# Editing an antibody Fv against a Bacteroidaceae RNA-binding protein

Target, an RNA-binding protein from Bacteroidaceae (possibly one domain): MELSVKDRLYLPTFLPARGNFKEFNLKKEILRKIAIGDEERKTINLRENAEDKRIEWDVEKEHPLEVEFSADEMAYWKI

Starting Fv, numbered sequentially along each chain: VH: EVKLLESGGGLVQPGGSLKLSCAASGFTFSNYLMNWVRQAPGKGLEWIGEIPPKGGKTNYTPSLKDKFIISRDNAKNTLYLQMIKVRSEDTALYYCVREMLLKKGGLSWGQGTLVTVSA VL: QAVVTQESALTTSPGETVTLTCRSSTGSPGPLRYLNWVQEKPDHLFTGLIGGTSNRLPGVPARFSGSLIGDKAALTITGAQTEDEAIYFCALDYNVRLVFGGGTKLTVL

Predicted structure:
């Protein structure tokens, strides 16, 4: 599956806040897989605009994230 | 099937206010980014702004910040655009546009509602 | 920031293949991976055609396809029909904004 930086910024807000132990572990693994690490943040210049608090980045410098989710993760996330 | 139906357009005087609505059906409204886009007569398309699925921080075209307020009522499956102190250049068709993440997934459009600002 | 450029007008004939292009000032292929195609028909009726550069939306005829060609995104109509006479916009998702091109008027004679 290919994810954009925008996808990775918004997807955490779509995951349920509550769940059982299995669901919590699935959520945690999904969040780990899509996280934007420190080196990537620097490469794309991920920043907050001081005037309006918008999240901005240099879209021309981003690369799609190729990520695989398990069948259980896909079922948990798929709406 | 996805349906978006805008309403609330009409004739308004300069300096007036107007609130547009968009009724959504055929999908789980609270799971989607929603946008407003307008087209003035003889002009191209202009993005006004977007609101996240659960509400919260709304993003606007910088020049339109403070002129428009986007909100949503997920219990009523309705997106809103509040227009403040309208001017003649705000005359346009206003469109409700659904945006999907993850599936690289295109734009679903309503049929638009006409706002005419005239003395 | 980003500027999206399209041909202003193109003419084709029924049964012919025609390709519309869309170019971003911020370069390629990066931002063009997130490009949408939209059709405007009379009277100002907008229908989404393509999302994510190449994903045909449900209900869109198979003659419409999206791709990247060199430094441009392309909408190809294979076997154009008279009802395809319309204005076609590309829309780039850049930095949580939709940036529209000026539109291409396609005439089918």
């Amino acid at each position: 599956m290919e994810l954009s930086v925008k996808d990775r910024l918004y997807l955490p807000t779509f995951l349920p806040a509550r769940g059982n132990f299995k669901e919590f572990n699935l959520k945690k693994e999904i969040l780990r897989k899509i996280a934007i690490g420190d080196e990537e943040r620097k490469t794309i210049n991920l920043r907050e605009n001081a005037e309006d608090k918008r999240i901005e980045w240099d879209v021309e410098k981003e690369h799609p994230l190729e990520v695989e989710f398990s069948a259980d993760e896909m079922a948990y996330w798929k709406i | 099937e996805v349906k978006l139906l805008e309403s609330g357009g009409g004739l308004v005087q300069p300096g007036g206010s107007l609130k547009l609505s968009c009724a959504a059906s055929g999908f789980t409204f609270s799971n989607y980014l929603m946008n407003w886009v307008r087209q003035a007569p003889g002009k191209g398309l202009e993005w006004i702004g977007e609101i996240p699925p659960k509400g919260g921080k709304t993003n606007y075209t910088p020049s339109l910040k403070d002129k428009f307020i986007i909100s949503r009522d997920n219990a009523k499956n309705t997106l809103y655009l509040q227009m403040i102190k309208v001017r003649s250049e705000d005359t346009a068709l206003y469109y409700c546009v659904r945006e999907m993440l993850l599936k690289k997934g295109g734009l679903s459009w309503g049929q638009g509602t006409l706002v005419t600002v005239s003395a | 920031q980003a500027v999206v450029t399209q041909e202003s007008a193109l003419t084709t004939s029924p049964g012919e293949t025609v390709t519309l292009t869309c170019r971003s000032s911020t370069g390629s292929p990066g931002p063009l991976r997130y490009l949408n195609w939209v059709q405007e028909k009379p009277d100002h009726l907008f229908t989404g055609l393509i999302g994510g550069t190449s994903n045909r939306l449900p209900g869109v005829p198979a003659r419409f396809s999206g791709s990247l060609i060199g430094d441009k995104a392309a909408l190809t109509i294979t076997g154009a029909q008279t009802e395809d006479e319309a204005i076609y916009f590309c829309a780039l998702d850049y930095n949580v904004r939709l940036v529209f091109g000026g539109g291409t008027k396609l005439t089918v004679l």

All structures and effects here are computed predictions, and no binding has been measured.

## VH Asn59→Gln and VL Asn95→Leu

This variant is strongly disfavored by the calculation relative to its parent, the best design so far. VH Asn59 rests against target Arg54, while VL Asn95 hydrogen-bonds with target Arg54 and Trp57. Leucine's side chain cannot hydrogen-bond, which may matter, but the variant has no reliable pose to inspect. Neither edit is kept.

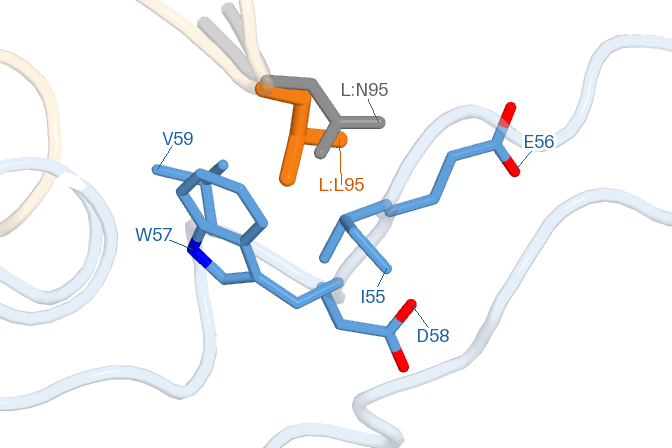
VL Asn95→Leu overlaid on the parent's pose near target Glu56 and Trp57, with the old side chain gray, the new one orange and target residues blue. Only one of the repeated predictions is pictured each time, with dashes for its possible hydrogen bonds; the text goes by what most predictions agree on, which may be fewer bonds.

## VH Leu33→Arg and VL Arg97→Glu

The modelled interaction gets much weaker, so the parent stays. Glutamate would remove the like-charge pairing of VL Arg97 with target Arg54, but arginine puts a long, charged group where VH Leu33 lies against target Tyr10. That could outweigh any benefit, though the pose is too uncertain to tell.

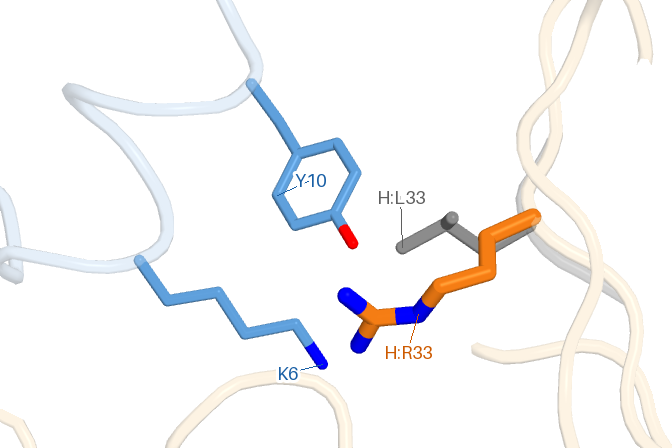
VH Leu33→Arg overlaid on the parent's pose beside target Lys6 and Tyr10.

## VL Arg33→Gln

The variant is level with the parent by the score and is not kept. Glutamine still touches target Pro64 but loses arginine's hydrogen bond to the target Glu62 backbone, so that bond seems dispensable.

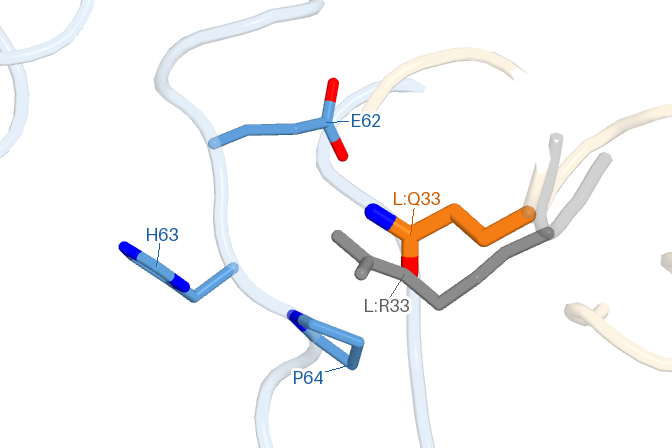
VL Arg33→Gln with target Glu62, His63 and Pro64.

## VH Lys57→Thr

In silico, threonine makes no real difference, and the parent stays. The shorter side chain gives up lysine's contact with target Lys53, while VH Asn31 picks up target Phe14.

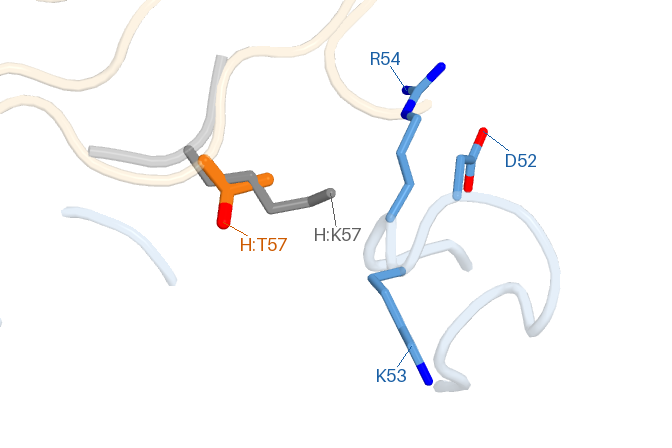
VH Lys57→Thr near target Asp52, Lys53 and Arg54.

## VH Lys57→Glu

Reversing the charge leaves the modelled interaction about the same, and the edit is dropped. Glutamate might complement target Lys53, yet it only grazes that residue. With positive, neutral and negative side chains performing alike, VH position 57 looks peripheral.

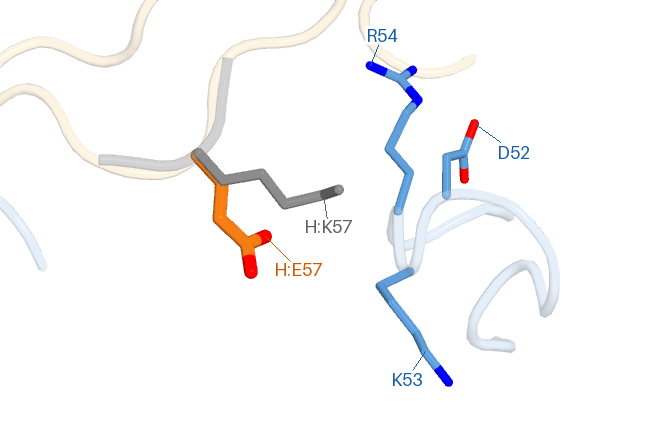
VH Lys57→Glu near target Asp52, Lys53 and Arg54.

## VL Gly30→Thr and VL Val96→Leu

This pair outperforms the parent in silico, and both edits carry forward. Where glycine has no lasting contact, VL Thr30 sits against target Glu60 and hydrogen-bonds to its backbone. VL Leu96 keeps valine's contacts with target Tyr10 and Trp57 and also reaches target Lys6, plausibly filling that space better. Either edit could account for the gain.

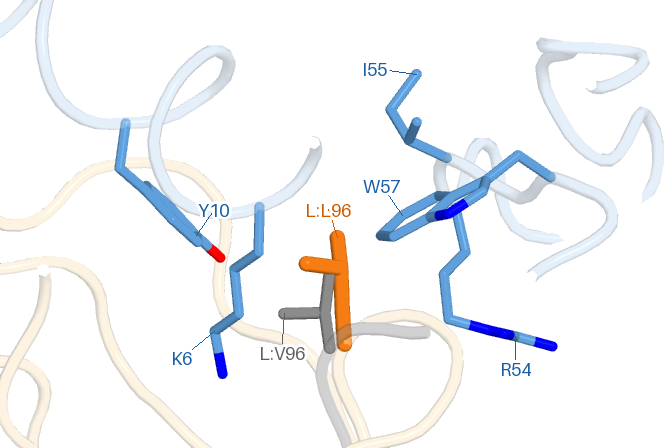
VL Val96→Leu among target Lys6, Tyr10 and Trp57.

## VL Thr30→Gln and VL Tyr94→Leu

The variant is inferior by the score and is set aside. VL Gln30 still touches target Glu60 but lacks threonine's backbone hydrogen bond. VL Leu94 keeps target Val59 but loses tyrosine's packing and hydrogen bond with Glu60. Removing both hydroxyl groups around this acidic residue is a likely cost.

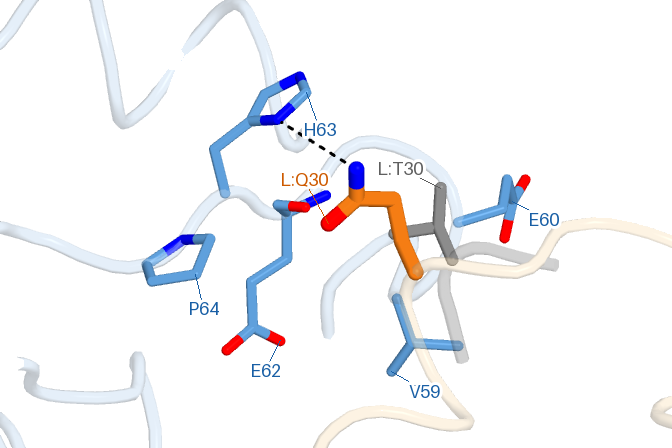
VL Thr30→Gln beside target Val59, Glu60 and Glu62.

## VH Gly55→Asp

The calculation favors this edit, which joins the parent. Glycine has no stable target contact, and aspartate only brushes target Thr13, so direct contacts do not explain the gain. The effect may be indirect: VH Leu101 regains a contact with target Lys6, and VL Thr26 adds a hydrogen bond to target Glu60.

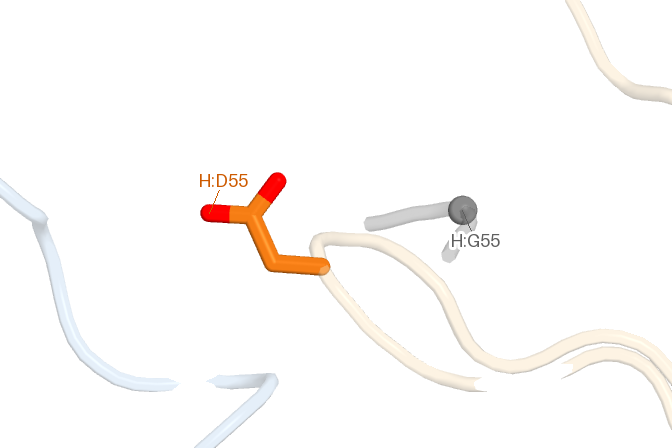
VH Gly55→Asp with the old binder overlaid on the new pose and no target residue close enough to draw.

## VH Pro53→Asn and VL Asn95→Lys

Together these underperform in silico, and neither is retained. VH Asn53 keeps proline's contact with target Phe14 and adds a hydrogen bond to the target Thr13 backbone. VL Lys95, however, loses asparagine's hydrogen bonds with target Arg54 and Trp57 and brings a positive charge near target Arg47. Repulsion is a plausible cause, as is losing proline's rigidity.

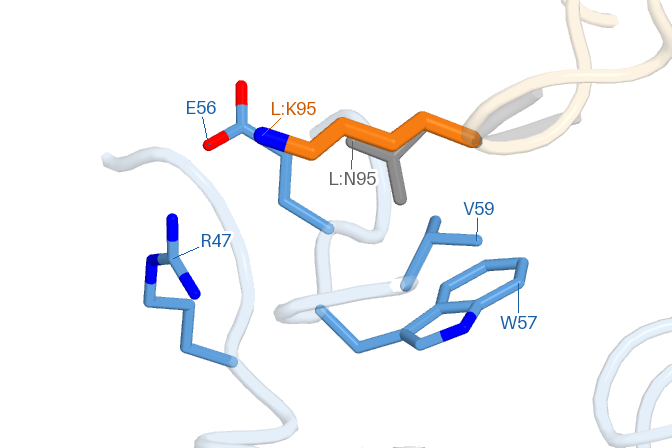
VL Asn95→Lys near target Arg47, Glu56 and Trp57.

## VH Leu102→Phe and VL Leu32→Gly

The modelled interaction gets stronger, making this variant the parent. Like leucine, VH Phe102 touches target Asp7, Leu11 and Trp77, but it trades Ile79 for Phe14 and makes a backbone hydrogen bond to Asp7. A ring should suit this largely hydrophobic patch.

VL position 32 has no persistent target contact before or after. Its neighbors do gain hydrogen bonds, VL Arg33 to target Glu2 and VL Tyr34 to target Ser4 and Lys6, so glycine may help by letting the loop shift.

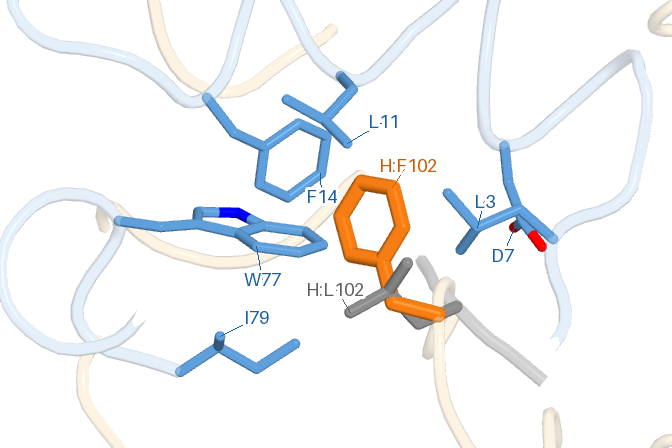
VH Leu102→Phe among target Asp7, Leu11, Phe14 and Trp77.

## VH Asp55→Gly and VH Phe102→Leu

This double reversion is far inferior by the score and is discarded. VH Leu102 keeps target Asp7 and touches Ile79, but misses Leu11, Phe14 and Trp77. VH Gly55 gives up only a glancing contact with target Ala17, though neighboring VH Lys54 loses its backbone hydrogen bond with target Thr13. VL Gly32 remains, so it apparently cannot sustain the gains without these VH residues.

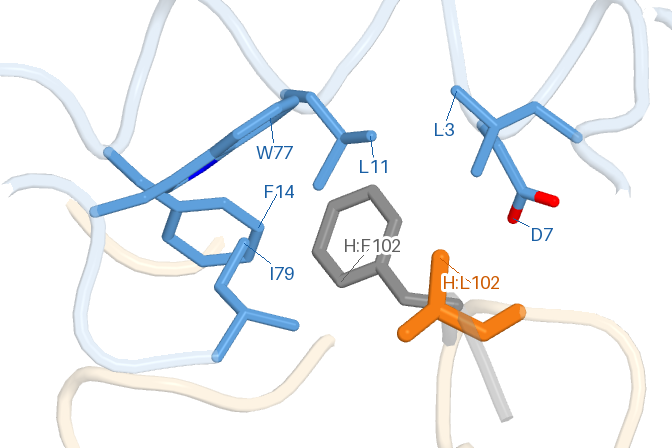
VH Phe102→Leu near target Asp7, Leu11, Phe14 and Ile79.

## VH Lys54→Gly and VH Glu99→Lys

The calculation heavily disfavors this combination, leaving the parent unchanged. No dependable pose emerges, so explanations are tentative. Lysine at VH 99 would turn a salt bridge with target Lys6 into repulsion. Glycine at VH 54 could keep the backbone hydrogen bond with target Thr13, but may loosen the loop.

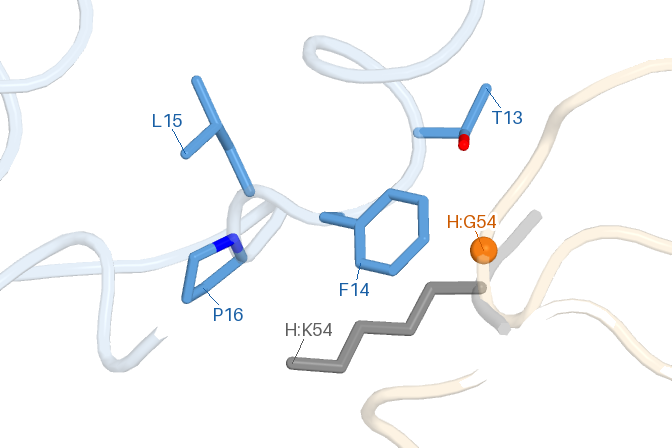
VH Lys54→Gly near target Thr13, Phe14 and Pro16.

## VH Leu101→Trp and VL Asn95→Arg

The variant underperforms by a wide margin in silico and is not kept. VH Trp101 abandons leucine's contacts with target Lys6 and Tyr10 and occupies Asp7, Leu11 and Phe14. It seems to displace VH Phe102, which loses Leu11, Phe14 and its hydrogen bond to Asp7. VL Arg95 keeps the bond to the target Trp57 backbone and gains a salt bridge with target Asp58, but, like lysine earlier, approaches target Arg47.

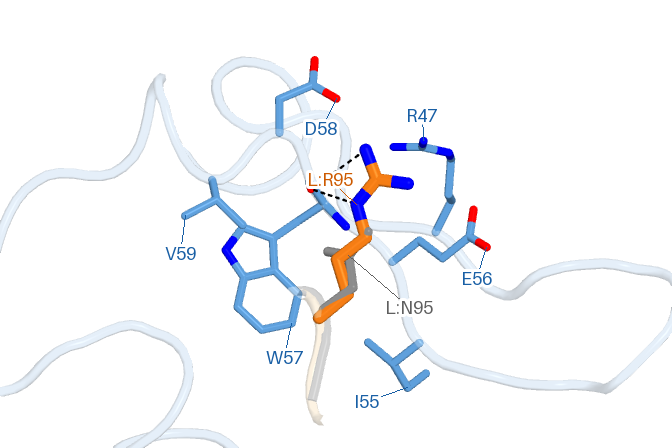
VL Asn95→Arg near target Arg47, Trp57 and Asp58.

## VH Leu101→Arg and VL Asp93→Ile

With these edits the modelled interaction weakens sharply, and the parent stands. Of leucine's partners on the target, Lys6, Tyr10 and Phe14, VH Arg101 keeps only Phe14. VL Ile93 still touches Lys6 but cannot form aspartate's salt bridge. Both edits make the surroundings of that lysine less negative, which probably hurts.

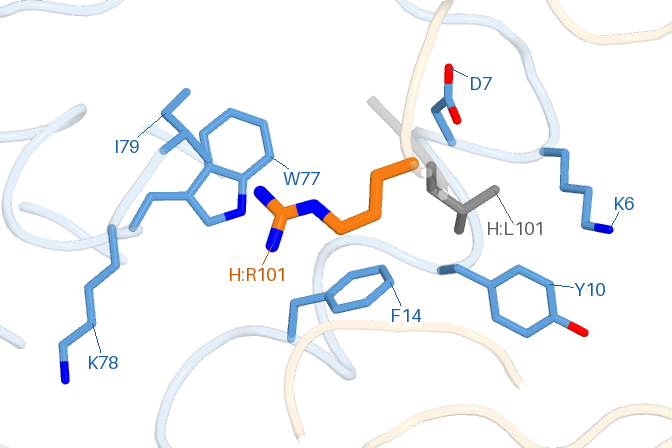
VH Leu101→Arg near target Lys6, Tyr10 and Phe14.

## VH Pro53→Met and VH Phe102→Tyr

This pair is strongly disfavored by the calculation and is dropped. VH Met53 adds target Tyr10 to proline's contact with Phe14, but flanking VH Pro52 and Lys54 lose their contacts with target Thr13. VH Tyr102 keeps the backbone bond to target Asp7 while trading packing on Asp7 and Trp77 for Ile79. A reshaped loop or a poorly accommodated hydroxyl could be responsible.

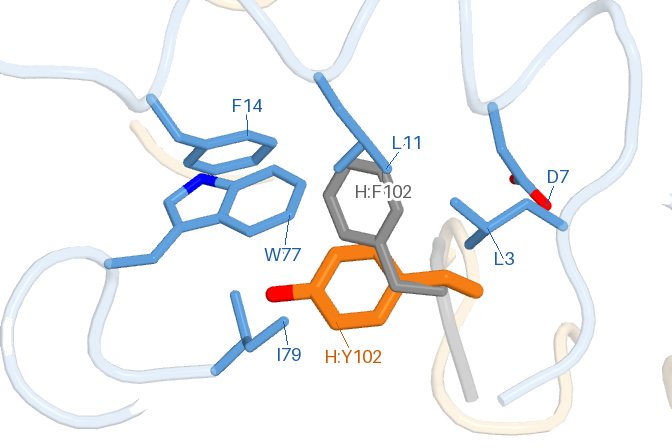
VH Phe102→Tyr near target Leu11, Phe14, Trp77 and Ile79.

## What the target asks of a binder

The best design carries VH Gly55→Asp and Leu102→Phe with VL Gly30→Thr, Leu32→Gly and Val96→Leu. It far outperforms the starting Fv in silico, with moderate confidence in the predicted interface.

Final Fv: VH: EVKLLESGGGLVQPGGSLKLSCAASGFTFSNYLMNWVRQAPGKGLEWIGEIPPKDGKTNYTPSLKDKFIISRDNAKNTLYLQMIKVRSEDTALYYCVREMLFKKGGLSWGQGTLVTVSA VL: QAVVTQESALTTSPGETVTLTCRSSTGSPTPGRYLNWVQEKPDHLFTGLIGGTSNRLPGVPARFSGSLIGDKAALTITGAQTEDEAIYFCALDYNLRLVFGGGTKLTVL

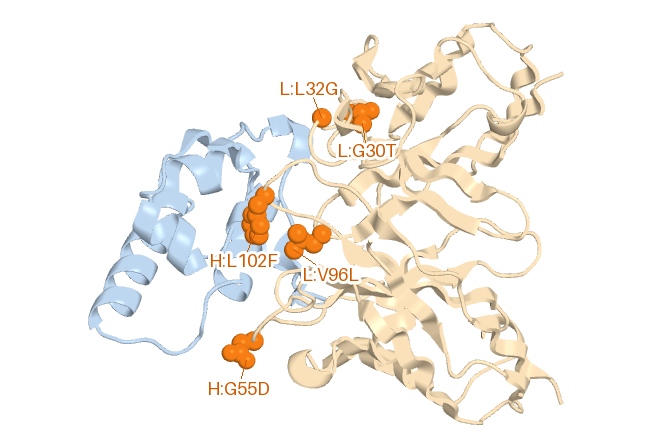
The final complex, with the target pale blue, the binder pale orange and side chains that differ from the start as orange spheres.

The predictions favor hydrophobic side chains against the target's helical residues Tyr10, Leu11 and Phe14 and nearby Trp57 and Trp77: leucine at VH 33, VH 101 and VL 96, and phenylalanine at VH 102. They also favor acids around target Lys6, supplied by VH Glu99 and VL Asp93. Polar contacts complete the site, with VL Tyr34 and Tyr94 bonding to target Glu62 and Glu60, and VL Asn95 to the target Trp57 backbone. VH Asp55 helps despite minimal contact, while VH 57 tolerates either charge.

The calculation disfavors variants that remove an acid near target Lys6, put a positive charge at VL 95 near target Arg47, place arginine or tryptophan at VH 101, or replace VH Pro53. Each of those edits comes paired with another, so their individual costs remain inferences.